# Replacements in a minibinder against FliJ

The target is the flagellar protein FliJ from Acuticoccus.

Target sequence: MKRPERLARLARAQRALADLAKAESIAANARYEDSRAQADEILSALNETSVLHGFAVSSMAETLRRNGRTTERLRRVADERAGQHAREDRTAEVLEERAAAASLQARRKAERQSIEILVSSPRRR

Starting binder: MDTKLGIEIYFGLKKMVQGELKAAKSDEEKKRIIRHHIREFRKTRKKLQKIAKRLKADPEPSEATKENIDLAEQFILAFTLYIEYLEKVLAELN

Here is the predicted structure of the unmutated complex.
Amino acid sequence: MKRPERLARLARAQRALADLAKAESIAANARYEDSRAQADEILSALNETSVLHGFAVSSMAETLRRNGRTTERLRRVADERAGQHAREDRTAEVLEERAAAASLQARRKAERQSIEILVSSPRRR
Amino acid sequence: MDTKLGIEIYFGLKKMVQGELKAAKSDEEKKRIIRHHIREFRKTRKKLQKIAKRLKADPEPSEATKENIDLAEQFILAFTLYIEYLEKVLAELN
């Protein structure tokens, strides 16, 4: 297999891995955002009644603290998946650049060889 | 469901309103306080019930979603008990 073809195949494979990592990153972030939005919605409903403001602080804080640990874990997972996506994407970009450069070099070499053949063609002798 | 938190919240609400009623200067002021609390807590409970219903519709809930459902259910329980208590106190004043 020629070098440009090998690099192109590697670049496509790495782009597929980056796309998978992107999908995993999006899913992890969605889970974090959903968890946070759910907790915020419950808190918002509670905060709409003024009679709770003086009472609910300690009890709500304990419950929200428990819920916040899971949301924080989801945030850390989302950050990890985003980092993995960024790394896979950078690798794919590098291979795509190398494949493009190799393709260009092969084209220019073929052009030079075509010109050489044309000017070097024997004439009758 | 562990109901411990909901029951603790209820006792706190009961203690709070008992203090307010003790400080009230008339039966009419007591009734006004109780009706205000019933109205506000019914409204908040309804919102929490809608949130819980929506979250329960998820066929594969995350652990965080399960915790949020439990959170909403604890407050719903507390407010249900509190409203029932207030309705009894109001009936005694009438």
């Amino acid at each position: 297999m020629k070098r440009p073809e090998r690099l192109a195949r590697l670049a496509r494979a790495q782009r597929a891995l980056a796309d998978l990592a992107k999908a995993e990153s999006i899913a992890a972030n969605a889970r974090y955002e959903d968890s946070r939005a759910q907790a915020d919605e419950i808190l918002s409903a509670l905060n709409e009644t003024s009679v709770l403001h003086g009472f609910a602080v300690s009890s709500m804080a304990e419950t929200l603290r428990r819920n916040g640990r899971t949301t924080e874990r989801l945030r850390r997972v989302a950050d990890e998946r985003a980092g993995q996506h960024a790394r896979e994407d950078r690798t794919a970009e590098v291979l795509e650049e190398r494949a493009a450069a190799a393709s260009l070099q092969a084209r220019r070499k073929a052009e030079r060889q075509s010109i050489e053949i044309l000017v070097s063609s024997p004439r009758r002798r | 469901m562990d109901t411990k938190l909901g029951i603790e919240i209820y006792f706190g609400l009961k203690k709070m309103v008992q203090g307010e009623l003790k400080a009230a200067k008339s039966d009419e002021e007591k009734k006004r306080i109780i009706r205000h609390h019933i109205r506000e807590f019914r409204k908040t409970r309804k919102k929490l019930q809608k949130i819980a219903k929506r979250l329960k519709a998820d066929p594969e809930p995350s652990e965080a979603t399960k915790e949020n459902i439990d959170l909403a259910e604890q407050f719903i329980l507390a407010f249900t008990l509190y409203i029932e208590y207030l309705e009894k106190v109001l009936a005694e004043l009438n």

All structures and binding changes described here are computer predictions, not laboratory measurements.

## E40S + K47L + L71Y + F79D

The starting binder is the first baseline. Its E40 grazes target T49, K47 forms a salt bridge with target E48, and L71 and F79 lie against target I42 and L46, respectively. What does replacing all four do?

Result: Computed binding holds level, and the baseline stays. S40 meets target T49, L47 target A45 and E48, and Y71 target T63 and N67, while D79 loses touch. Binder K43 takes over the salt bridge, perhaps offsetting the losses.

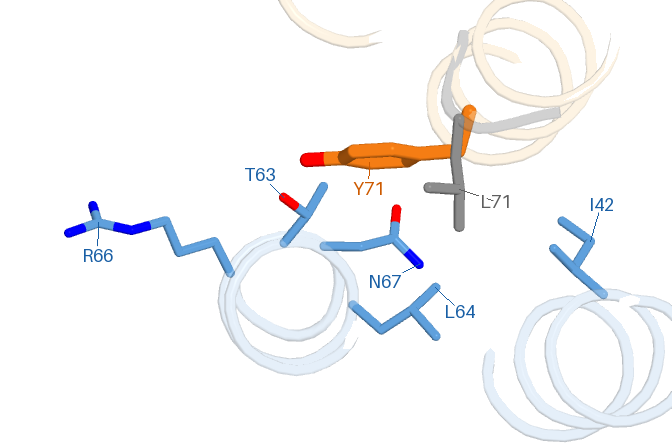
L71Y near target I42, T63 and N67, with the old side chain gray, the new one orange and target residues blue. These views use one predicted model apiece and draw its polar contacts as dashes; the description keeps to bonds found in a majority of the models.

## R32K

Binder R32, in helix 2, makes no lasting contact with FliJ. Does swapping one positive side chain for another matter here?

Result: Computed binding goes up, and this mutant becomes the baseline. K32 also stays clear of the target, so contacts do not explain the gain.

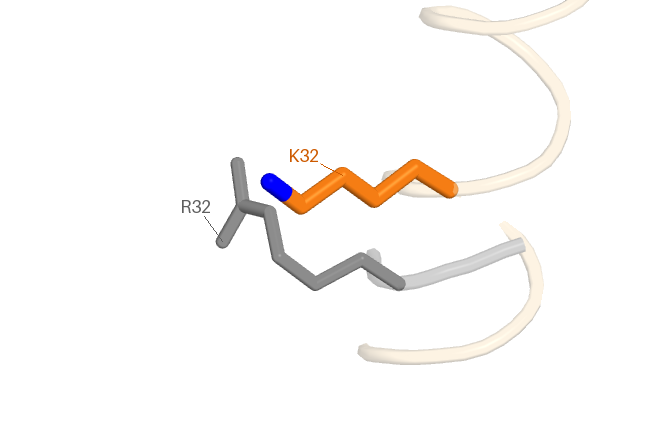
R32K, with no target residue close enough to draw.

## R39K + F41I + T44A + L55W

In binder helix 2, R39 is off the interface, F41 touches target V51 and L52, T44 touches target L46 and hydrogen-bonds to target T49, and L55 meets target Q38. How does this mutant fare?

Result: The set is predicted to be harmless, but is not adopted. I41 keeps F41's partners, A44 touches target T49 without the hydrogen bond, and W55 spans target Q38, E41 and I42. Gains and losses may cancel.

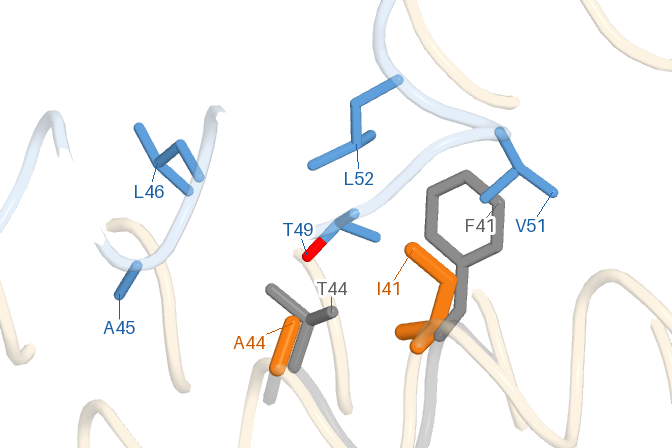
F41I and T44A near target A45, L46, T49, V51 and L52.

## L71Y

Binder L71, in helix 3, rests on target I42. What does tyrosine do there on its own?

Result: Computed binding hardly moves, so leucine stays. The longer side chain leaves target I42 for T63, L64 and N67, apparently an even trade.

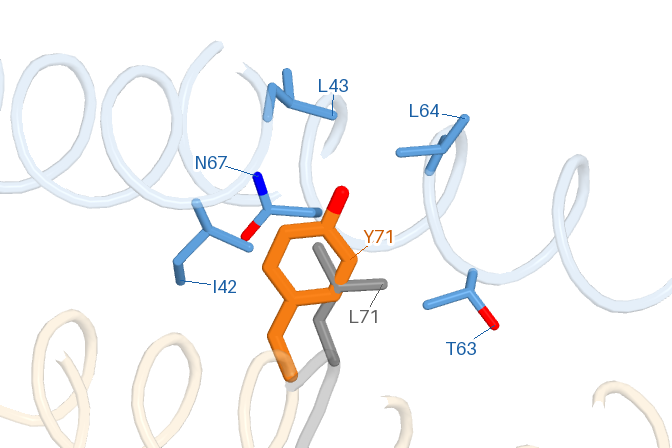
L71Y near target I42, T63, L64 and N67.

## I51M

Binder I51, in helix 2, sits against target E41 and I42. Would an unbranched, flexible methionine suit this spot?

Result: The replacement is predicted to be helpful and joins the baseline. M51 keeps both partners and reaches target Q38, probably because it can bend along the helix surface. Elsewhere, some contacts are lost, but binder I9 gains target M60, binder M16 gains target V51, and binder T44 hydrogen-bonds to the backbone of target A45.

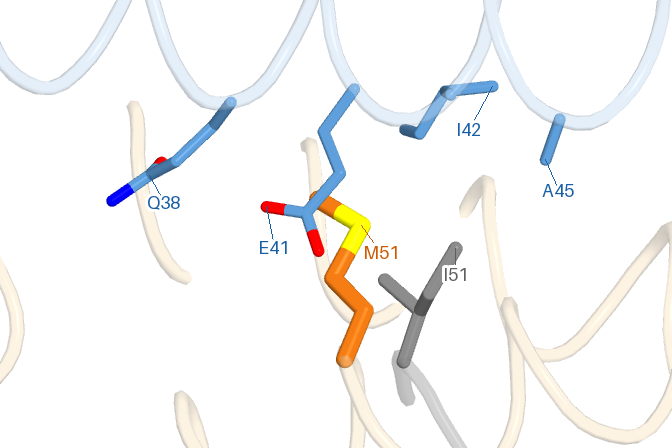
I51M near target Q38, E41, I42 and A45.

## K46D

Binder K46 lies in helix 2 without engaging the target. What happens when its charge is reversed?

Result: Computed binding is about the same, and K46 is retained. D46 is likewise off the interface, which may be why the charge matters little.

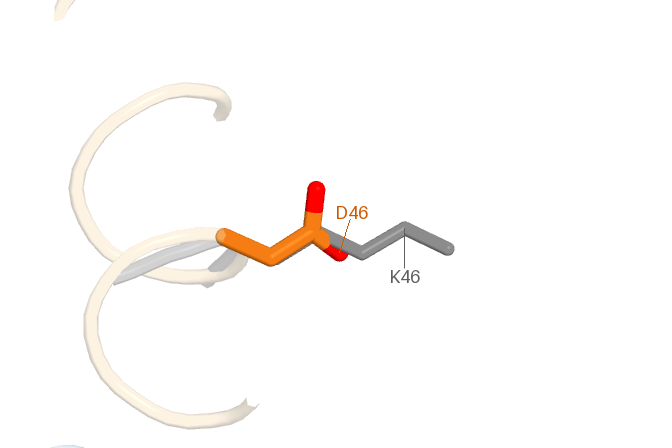
K46D, with no target residue in drawing range.

## E20A

Binder E20, in helix 1, has no regular partner on FliJ. Does trimming it to alanine make a difference?

Result: The replacement is expected neither to help nor to hurt, and is set aside. A20 finds no target partner either.

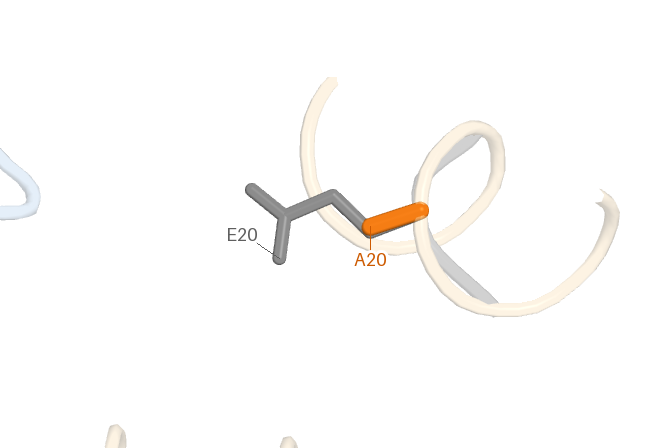
E20A, with no target residue near enough to show.

## L5A + E40D + F41L + F75G

Binder L5 touches target S59, M60 and T63, and E40 skims target E48, T49 and S50. Binder F41 covers target V51 and L52, and F75 covers target I42, L46 and M60. What follows from shrinking all four?

Result: Computed binding goes down sharply, and the mutant is dropped. It cannot be placed reliably on FliJ. Lost hydrophobic surface and a helix-weakening glycine are plausible causes, but no single replacement can be blamed.

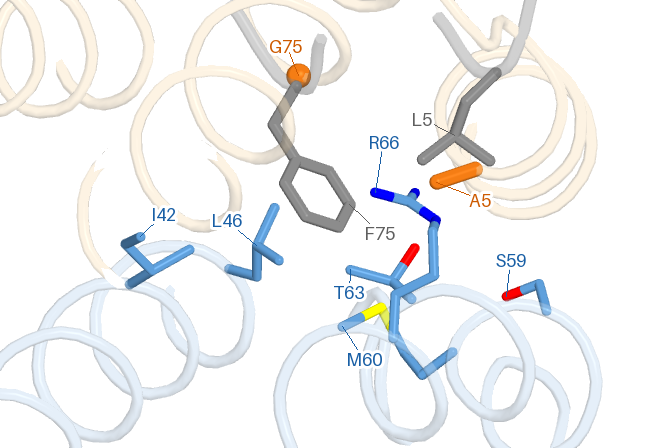
L5A and F75G near target I42, L46, S59, M60 and T63.

## F41V

Binder F41 lays its ring against target V51 and L52. What does the smaller, still hydrophobic valine do?

Result: It is expected to hurt, so F41 stays. V41 only brushes target V51 and loses L52. Since isoleucine reached both in an earlier mutant, the position seems to need reach more than an aromatic ring.

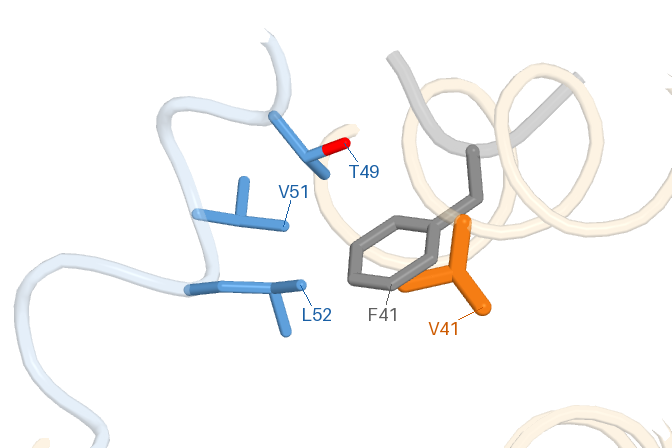
F41V near target T49, V51 and L52.

## L55F

Binder L55, late in helix 2, touches target Q38. How does phenylalanine compare?

Result: The replacement is predicted to be very harmful and is discarded. F55 of the binder adds target I42, but binder M16 loses target V51 and binder T44 loses target A45. The ring may shift the binder's seating, though size alone is a poor explanation, because tryptophan was tolerated here alongside other replacements.

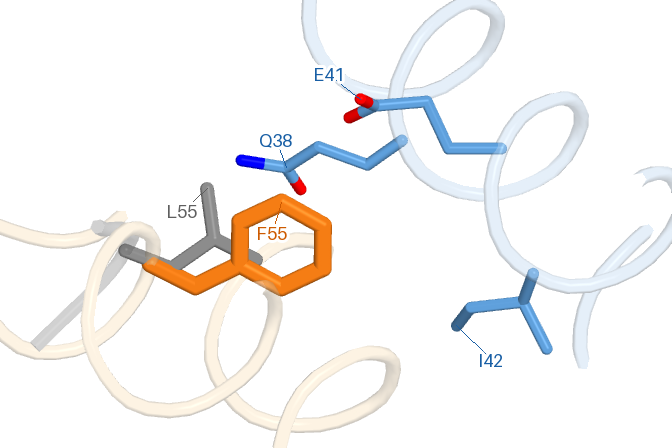
L55F near target Q38, E41 and I42.

## I9F + G12M + M51N + R54L

Binder I9 touches target F55 and M60, while G12 just reaches target F55 and V57. Binder M51 spans target Q38, E41 and I42, and R54 forms a salt bridge with target E41. What do these replacements do together?

Result: Computed binding falls steeply, leaving the baseline in place. No trustworthy arrangement of the complex emerges. Crowding at helix 1, a shorter polar residue at 51 and removal of the charge at 54 could each contribute.

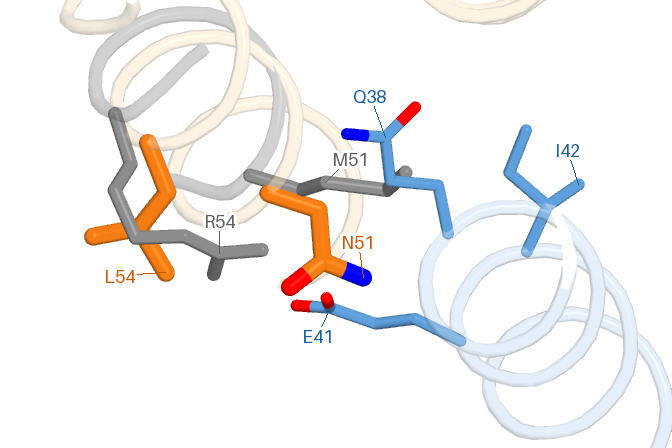
M51N and R54L near target Q38, E41 and I42, with the mutant overlaid on the baseline's pose.

## E29Q

Binder E29, early in helix 2, is away from the interface. Does neutralizing it matter?

Result: The change is predicted to be harmless and is not carried forward. Q29 stays away from FliJ too, and binder L71 loses a contact with target N67 at no evident cost.

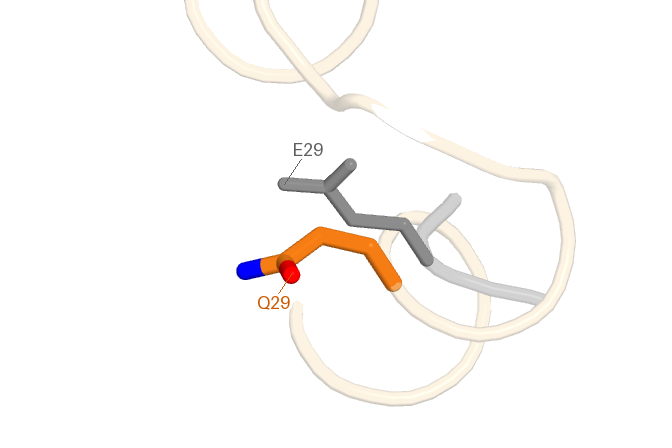
E29Q, with no target residue close enough to appear.

## R54P

Binder R54, in helix 2, pairs its positive charge with target E41. What does proline do in its place?

Result: Computed binding goes down a long way, and arginine remains. The salt bridge disappears, and nearby binder M51 loses target Q38. Proline also lacks the backbone hydrogen that helices use, so distortion may compound the lost charge.

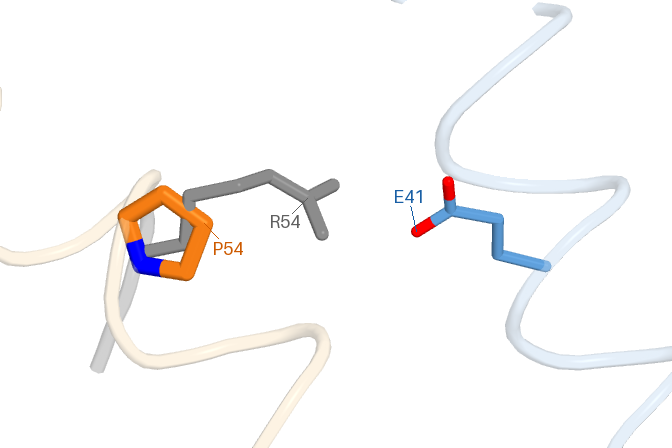
R54P near target E41.

## F75W

Binder F75, in helix 3, contacts target I42, L46 and M60. How does a larger aromatic side chain fare?

Result: Tryptophan is predicted to be harmful and is not kept. W75 retains only target L46, and binder L5 and I9 lose target T63 and M60, respectively. The double ring probably fits this hydrophobic patch less well.

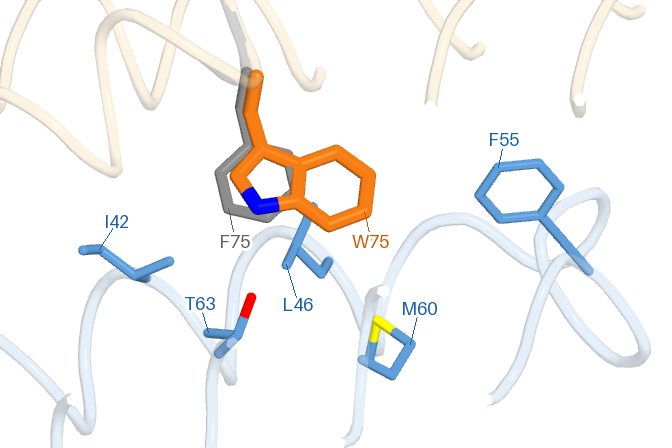
F75W near target I42, L46, F55, M60 and T63.

## N68H

Binder N68, in helix 3, hydrogen-bonds to target Q38 and N67. What changes with histidine?

Result: Computed binding is essentially unchanged, as is the baseline. H68 keeps both hydrogen bonds, which likely explains the tolerance. Its added contact with target S35 and I42 brings no clear benefit.

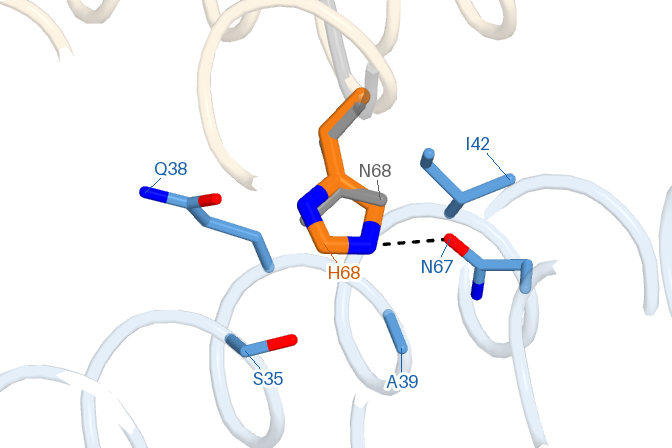
N68H near target S35, Q38, A39, I42 and N67.

## K15E + L55A + E73D + A91K

Binder L55 touches target Q38, whereas K15 in helix 1 and E73 and A91 in helix 3 lie off the interface. What is the combined effect?

Result: Computed binding goes up, and all four replacements enter the baseline. A55 only grazes target Q38, and the other three remain out of contact. Binder E40 gains target V51 and binder K47 gains target A45, but other contacts vanish and binder D58 nears the similarly charged target D34. The contacts offer no clear explanation, and no replacement can be credited alone.

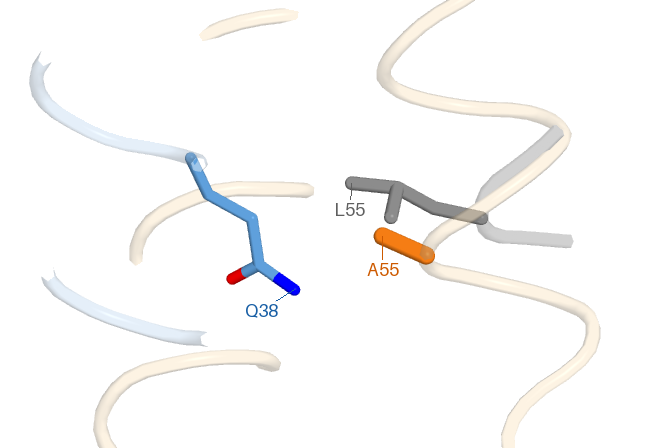
L55A near target Q38.

## I9W + E40S + F41S + M51Q

Binder I9 touches target F55, and E40 touches target V51. Binder F41 covers target T49, V51 and L52, and M51 spans target Q38, E41 and I42. How does this set perform?

Result: It is expected to hurt badly, and the baseline stands. W9 moves to target S59, M60 and T63, which binder L5 loses. S40 meets target T49, S41 scarcely reaches it, and Q51 keeps only target E41. Lost hydrophobic contact at 41 and 51 and displacement of L5 may all contribute.

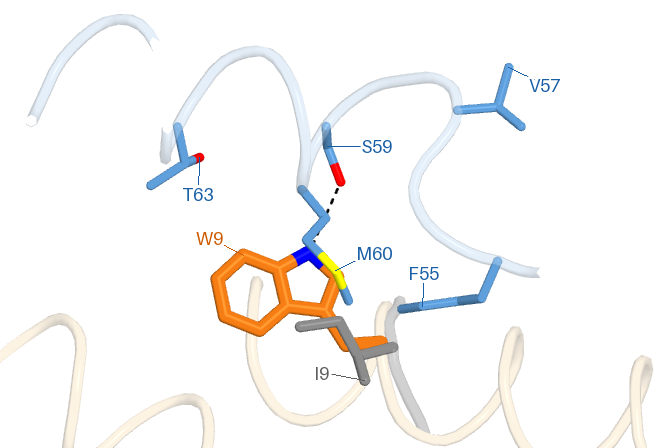
I9W near target F55, V57, S59, M60 and T63.

## L71Y

Binder L71 still rests on target I42, but the baseline has gained I51M + K15E + L55A + E73D + A91K since tyrosine was last tried. What does it do now?

Result: This time computed binding goes down, so L71 remains. Y71 again abandons target I42 for T63 and N67, now without L64. The trade never improved the prediction, and its cost seems to depend on the surrounding sequence.

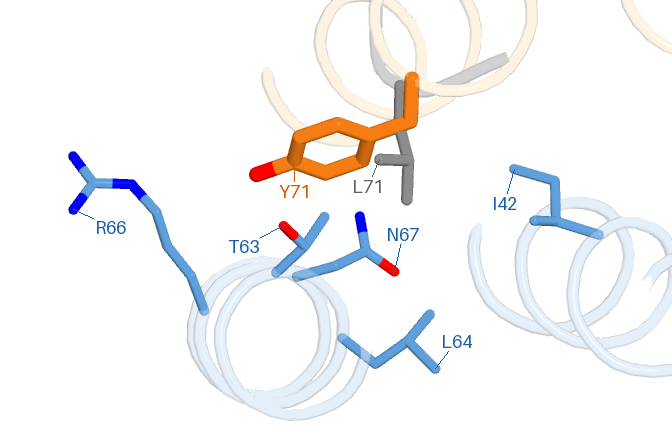
L71Y near target I42, T63, L64, R66 and N67.

## I9Y + L13F + H37Q + E40R

Binder I9 and L13 touch target F55, while H37 and E40 touch target V51. What comes of replacing these loop-facing residues?

Result: The mutant is predicted to be harmful and is left behind. Y9 touches target F55 and M60, F13 shifts to target V51, and Q37 loses contact. R40 meets target E48 and T49, hydrogen-bonding to the E48 backbone. Binder L5 again loses its partners, hinting that a large ring at 9 displaces it, though this is not tested alone.

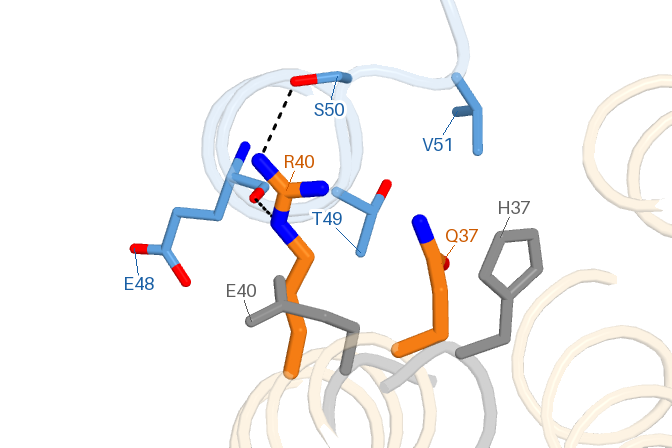
E40R and H37Q near target E48, T49, S50 and V51.

## What FliJ asks of a binder

The best design carries K15E + R32K + I51M + L55A + E73D + A91K. Its computed binding is far above that of the start, and its interface is predicted with confidence.

Final binder: MDTKLGIEIYFGLKEMVQGELKAAKSDEEKKKIIRHHIREFRKTRKKLQKMAKRAKADPEPSEATKENIDLADQFILAFTLYIEYLEKVLKELN

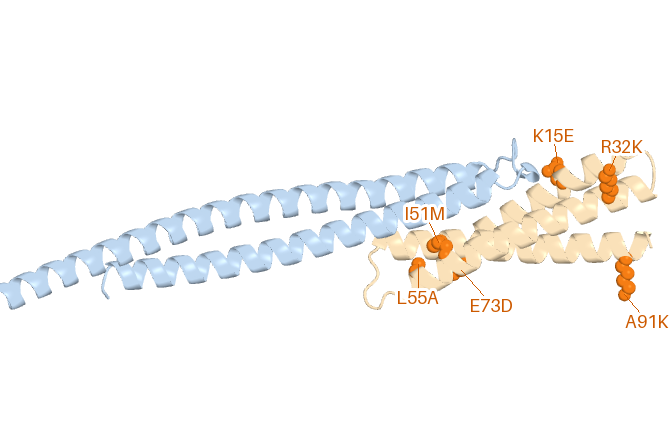
The final complex, with FliJ pale blue, the binder pale orange and side chains that differ from the start as orange spheres.

The predictions favor well-fitted hydrophobic side chains at the center of the interface. Binder position 41 needs enough reach for target V51 and L52, as phenylalanine has. Phenylalanine also suits binder 75, against target I42, L46 and M60. Methionine beats isoleucine at binder 51, beside target Q38, E41 and I42, and leucine is the safer choice at 71. Binder L5, I9 and L13 cover target F55, S59, M60 and T63, although none was replaced alone.

Among polar contacts, the predictions favor keeping binder R54 opposite target E41 and a hydrogen-bonding residue, asparagine or histidine, at binder 68 beside target Q38.

They disfavor valine at binder 41, proline at 54, phenylalanine at 55 and tryptophan at 75. Mutants with large rings at 9 or polar residues at 51 also fare poorly, though always in combination. Single replacements away from the interface are mostly neutral, with R32K an unexplained exception.